Q: The target is large ribosomal subunit protein uL23 from Heliobacterium modesticaldum.

Target sequence: MRSPYDVLKKPVITERSMDLAQENKYTFVVEPKANKIEIKHAVEQLFNVKVLDVHTMNVKGKPKRMGKYAGRTADKKKAIVTLKEGDKIEIFEGV

Starting minibinder: SSYERMLRKTKRRIRIAEKMLKKAIRERDMEAIRRNEFQLDFLEILAEFLERKIREEEERRKQHQ

The two are predicted to dock like this:
């Protein structure tokens, strides 16, 4: 099983994702090749929580300028995980 | 504001994680290095978001004074 640090890349922290955190749902950028089972296990292992559901979505890379050359950012995969009631991810806590 | 309280807590957590990372590097504890680098990346992203929200609150107060 690959390292959870290879599966979870970074949090998505926006007004919407912070609102979802109040509903015990947390949003991450994940390895594009990771499946829902790997994502569930990575979150559970890193944060000592129980994940009830994983919803994934693919996000297309955006055009970017690199001097006089055009390019694209890499495609992203995001995951929204729903935790068992009573479990929380402290990084997203507003306390 | 609540964002200011969250930012103070986040900055405190950053200082702790930085100390733990320095300790992990001195001890060559590779798992602790990975763990603390991951934690720092998360906290820095959160701090940037909170700083932006605080600036937005300040602009709104100036417009409504």
């Amino acid at each position: 099983m690959r390292s959870p640090y290879d599966v979870l890349k970074k949090p998505v922290i926006t007004e919407r994702s912070m609102d979802l955190a109040q509903e015990n749902k947390y949003t991450f950028v994940v390895e594009p090749k990771a499946n829902k089972i790997e994502i569930k296990h990575a979150v559970e292992q890193l944060f000592n929580v129980k994940v009830l559901d994983v919803h994934t979505m693919n996000v297309k890379g955006k055009p970017k300028r690199m001097g006089k050359y055009a390019g694209r950012t890499a495609d992203k995969k995001k995951a929204i995980v729903t935790l068992k009631e009573g479990d929380k991810i402290e990084i997203f806590e507003g306390v | 504001s609540s964002y200011e309280r969250m930012l103070r807590k986040t900055k405190r957590r950053i200082r702790i994680a930085e100390k733990m990372l320095k300790k992990a590097i001195r001890e060559r504890d590779m798992e602790a290095i990975r763990r603390n680098e991951f934690q720092l990346d998360f906290l820095e992203i959160l701090a940037e978001f909170l700083e932006r929200k605080i600036r937005e609150e300040e602009e709104r107060r100036k417009q409504h004074q």

A: All structures and binding outcomes here are computer predictions, not measurements.

Q: With the starting binder as the reference, what do the mutations K9Y and F49Y do?

A: The design is less likely to bind, by the model. K9 only grazed target V95, whereas F49 lay against target I13, T14, E15 and M18. Tyrosine's hydroxyl may suit that patch poorly, but no reliable pose emerges to show it.

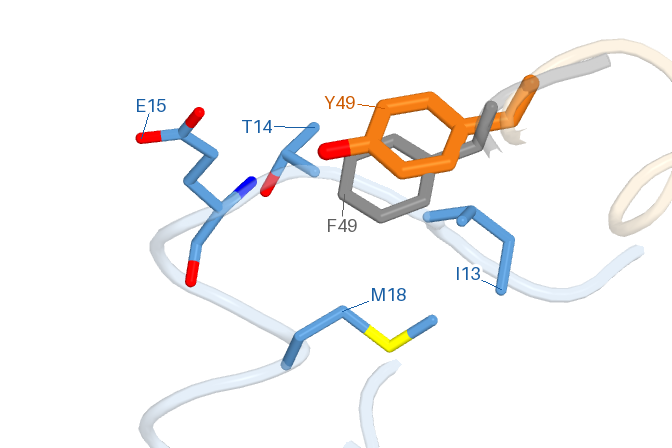
Binder F49Y beside target I13, T14, E15 and M18, with the old side chain gray, the new one orange and target residues blue. In every panel, a dashed line is a polar contact in that particular model; the text goes by what most predictions agree on, which may be fewer bonds.

Q: What about R13E, E31R, F42M and F49V?

A: This comes out far behind in the prediction, without a dependable pose. R13 hydrogen-bonded to the backbone of target E90, whose charge could repel a glutamate. Two interface rings also disappear, so the cause is unclear.

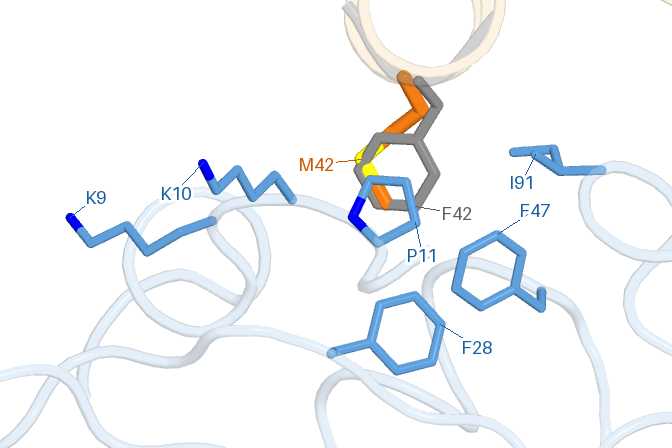
Binder F42M among target K10, P11, F28 and I91.

Q: And F38S with F42I?

A: They are expected to reduce affinity sharply. On the binder's second helix, F38 covered target Y5, L8 and L46, while F42 met target K10, P11, F28 and I91. Smaller side chains probably leave this largely nonpolar surface underfilled.

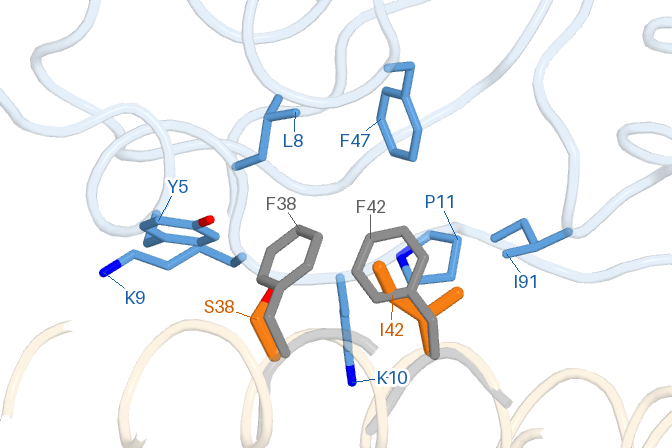
Binder F42I and F38S near target Y5, L8, P11 and I91.

Q: How do R35K and F42Q fare?

A: The design is predicted to bind more weakly, and its placement is uncertain. R35 only brushed target Y5, so the likelier cost is putting polar glutamine where a ring met target P11, F28 and I91.

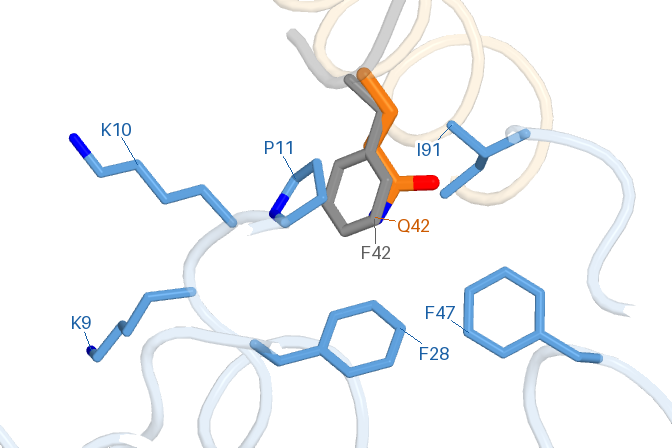
Binder F42Q facing target P11, F28 and I91.

Q: What follows from K9M, R13K, R35Y and Q39R?

A: Predicted binding is about unchanged, so the reference stays. K13 keeps the hydrogen bond to target E90's backbone, Y35 rests against target L46, and R39 forms a salt bridge with target E90. The added contacts bring no net benefit.

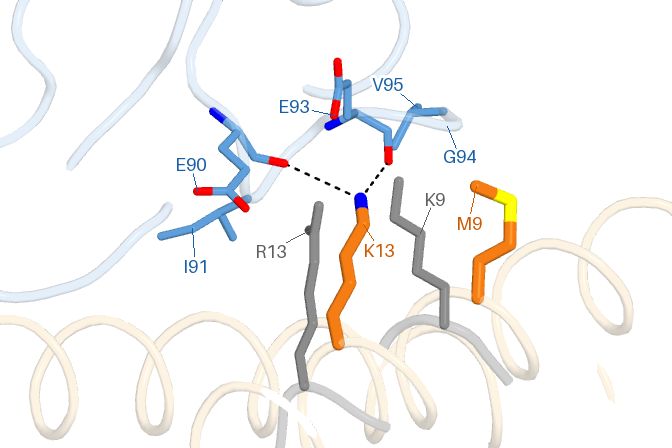
Binder R13K and K9M near target E90, E93 and V95.

Q: And K22R with L46Y?

A: The prediction is roughly level, and neither is kept. Binder position 22 makes no lasting contact. Binder Y46 still touches target I13 but trades target I91 for M18.

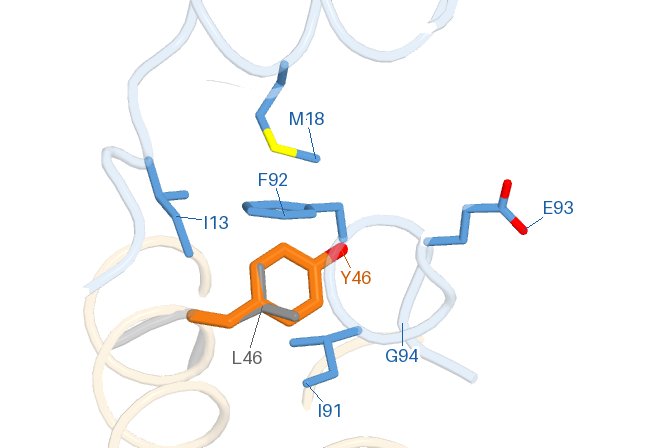
Binder L46Y beside target I13, M18 and I91.

Q: What about R35Y with F42M?

A: This design comes out ahead in the prediction and becomes the reference. Y35 only skims target Y5 and L46. M42 keeps target P11 and I91, exchanging K10 and F28 for F47. Flexible, nonpolar methionine may fit this surface better, although neither mutation appears alone.

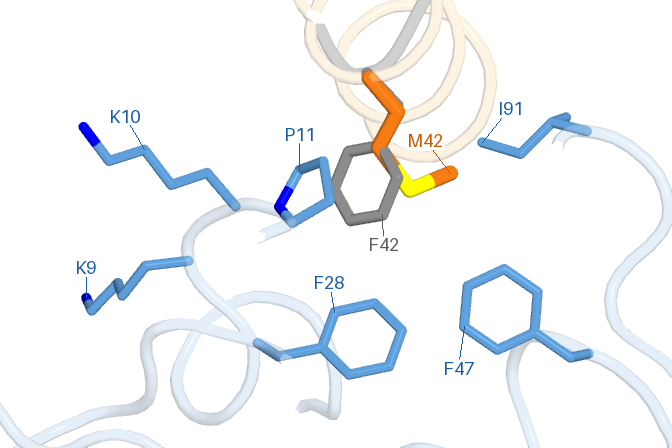
Binder F42M among target P11, F28, F47 and I91.

Q: From there, what do R13M and F49S do?

A: Binding becomes much less likely, by the model. Methionine cannot replace arginine's hydrogen bond to target E90's backbone, and serine is probably too small and polar to cover target I13 and M18.

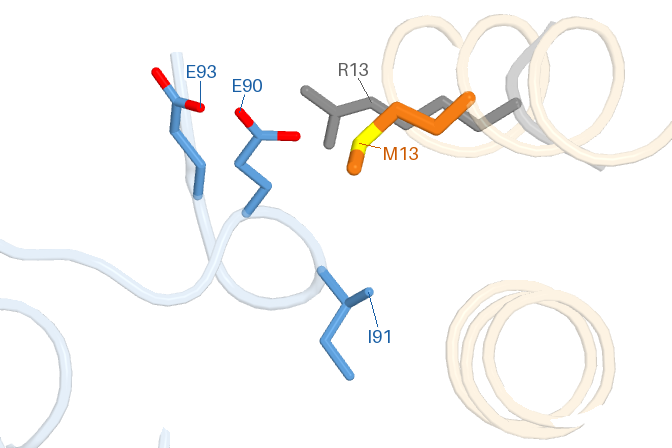
Binder R13M near target E90, I91 and E93.

Q: How about F38Q, I45V, L46R and F49H?

A: Predicted binding is far weaker, with no trustworthy pose. F38 covered target Y5 and L8, and the other three all touched target I13. Shrinking these side chains or making them polar plausibly breaks up the binder's hydrophobic face.

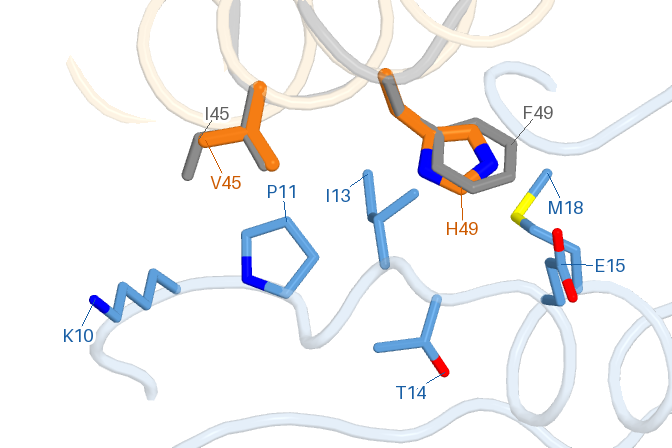
Binder I45V and F49H, laid onto the earlier design's pose, beside target P11, I13 and M18.

Q: And L46F with F49N?

A: The pair falls far behind in the prediction. Both original residues leaned on target I13 and M18. A new ring at binder position 46 apparently cannot make up for losing the one at 49.

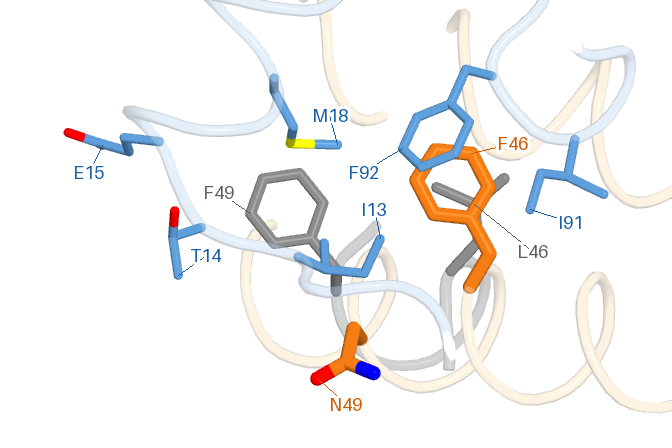
Binder L46F and F49N near target I13, E15 and M18.

Q: What happens with L46H, F49Y, E57D and E59A?

A: They are expected to reduce affinity greatly. Neither glutamate had a steady partner on the target, so suspicion falls on the more polar rings introduced near target I13 and M18.

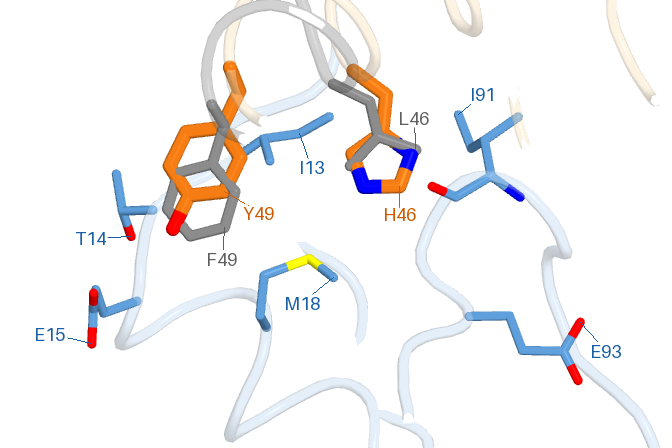
Binder F49Y and L46H beside target I13, E15 and M18.

Q: What of R13N, R34F, F38W and F49T?

A: By the model, this design is far less likely to bind. R34 had a salt bridge to target D6 and a hydrogen bond to target S3, which phenylalanine's ring cannot supply. Three other contact residues change too, so no single culprit emerges.

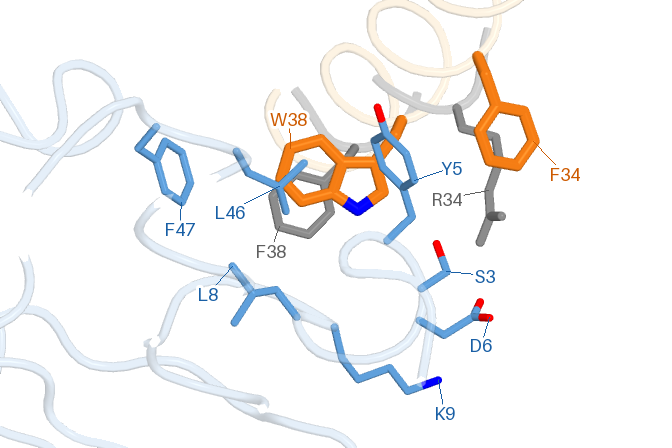
Binder F38W and R34F near target S3, Y5, D6 and L8.

Q: And F38W with M42W?

A: The design is predicted to bind much more weakly. Both tryptophans pack extensively, W38 hydrogen-bonding to the target backbone at L8 and W42 at K9, while binder R34 loses its bond to target S3. These contacts do not explain so large a drop, though the extra bulk may strain the fit.

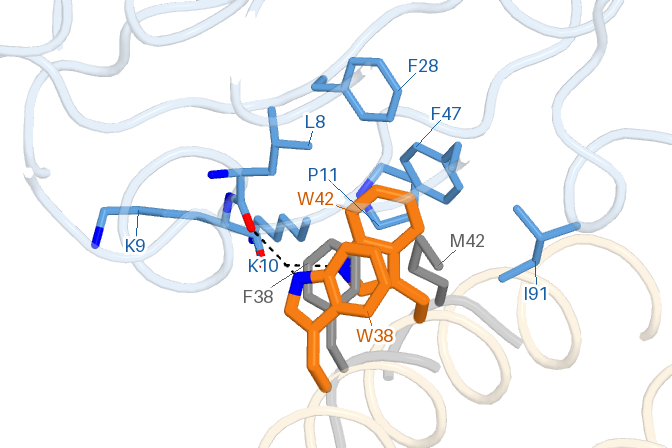
Binder M42W and F38W among target L8, K9, P11 and F47.

Q: What do R5P, E31Q, Y35P and F49N give?

A: The result lands far behind in the prediction, with no settled pose. The first three positions hardly touched the target, but prolines can disrupt both helices. F49N also removes the ring covering target I13 and M18.

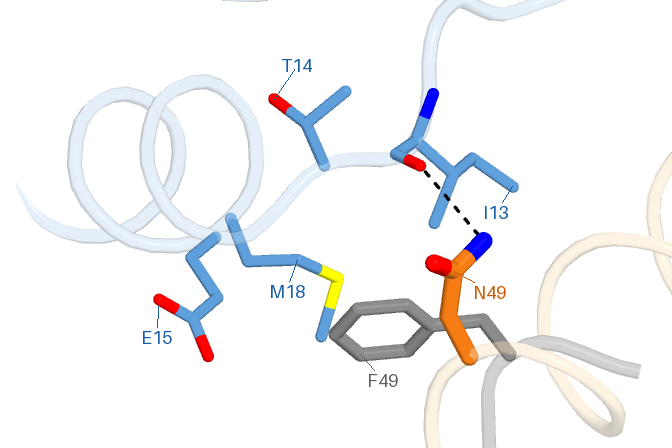
Binder F49N beside target I13, T14, E15 and M18.

Q: How about R5I and F38I?

A: Expected affinity drops steeply. R5 merely grazed target G94, which points toward F38I: branched isoleucine is hydrophobic, but may not span target Y5, L8 and L46 as a flat ring does.

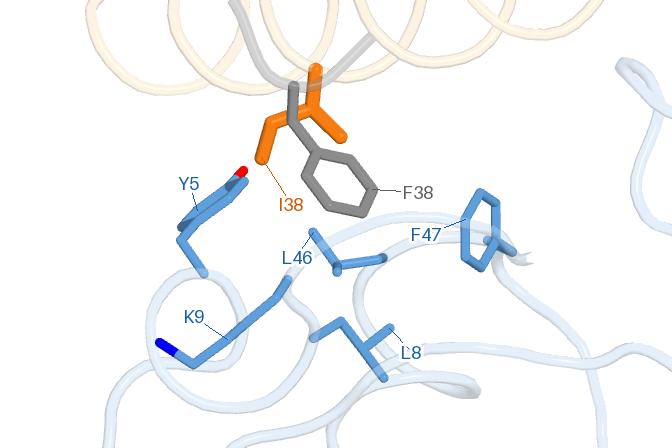
Binder F38I facing target Y5, L8 and L46.

Q: And K19R with L43M?

A: This design is predicted to bind more tightly and is the new reference. Binder position 19 has no steady contact, and M43 touches target I91 just as leucine did. The contacts leave the gain unexplained.

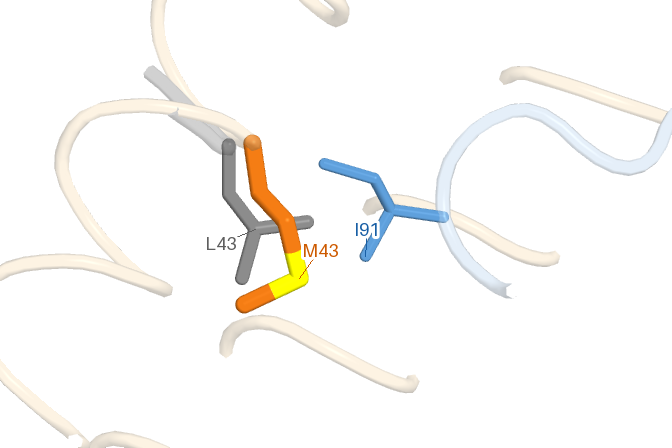
Binder L43M beside target I91.

Q: What about R13K, E37Q, Q39M and L46Y?

A: Together they are expected to enhance affinity, and all four join the reference. K13 retains the bond to target E90's backbone, Q37 stays out of contact, and M39 settles against target F47. Binder Y46 keeps target I13 and M18, adds I91 and F92, and hydrogen-bonds to the backbone of E93. Binder F38 and M42 also broaden their packing. L46Y brought no gain alongside K22R, so any benefit may depend on its neighbors.

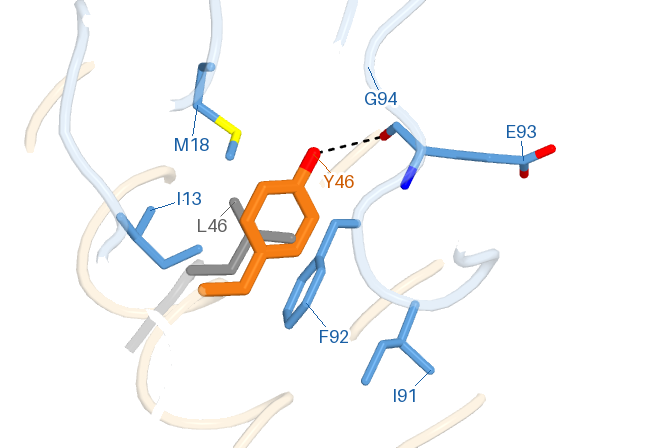
Binder L46Y among target I13, M18, I91, F92 and E93.

Q: And R34G with F38Q?

A: The model makes binding far less likely, and both are discarded. Glycine cannot keep the salt bridge to target D6 and may loosen the helix, while glutamine replaces a ring that covered target Y5, L8, L46 and F47.

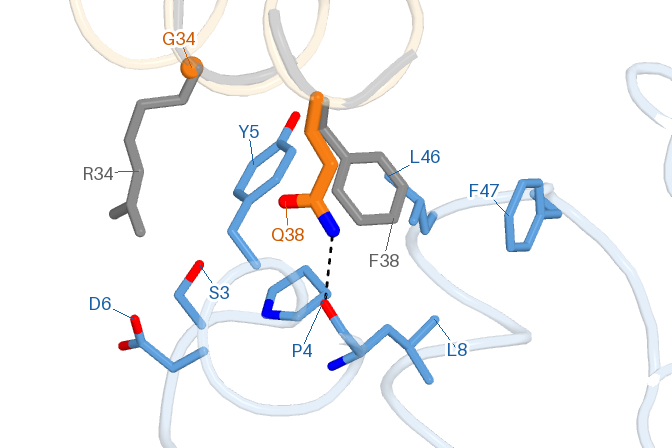
Binder F38Q and R34G near target Y5, D6, L8 and F47.

Q: Which design is best overall?

A: The one carrying R13K, K19R, R35Y, E37Q, Q39M, F42M, L43M and L46Y. It comes out far ahead of the start in the prediction, with a confidently modelled interface.

Its sequence: SSYERMLRKTKRKIRIAERMLKKAIRERDMEAIRYNQFMLDMMEIYAEFLERKIREEEERRKQHQ

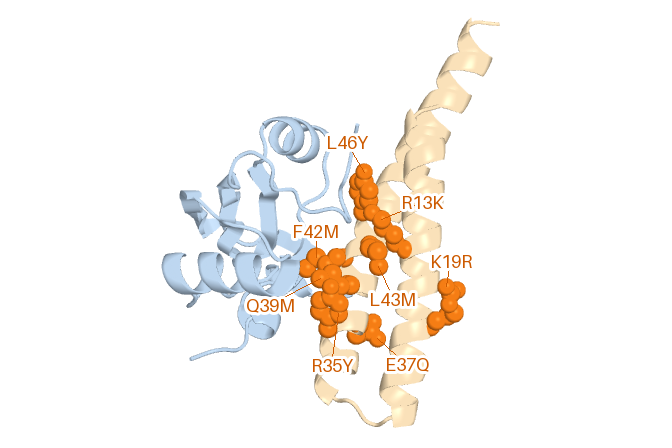
The whole final complex, with the target pale blue, the binder pale orange and side chains that differ from the start as orange spheres.

Q: What does this target want from a binder?

A: The predictions favor a hydrophobic face along the binder's second helix, with F38 against target Y5, L8, L46 and F47, and F49 against target I13 and M18. Every design replacing either ring falls behind, though always with other mutations present. Between them, the favored combination has methionines at 39, 42 and 43 over the target's F47 and I91 region, I45 on target P11 and I13, and Y46 reaching target E93's backbone.

At the edges, it keeps positive residues: lysine or arginine at binder position 13 for target E90's backbone, R34 for target D6 and K53 for target E15. The predictions argue against small or strongly polar residues in the central face, paired tryptophans at 38 and 42, and probably helix-breaking proline or glycine. Fit appears to matter more than simply adding contacts.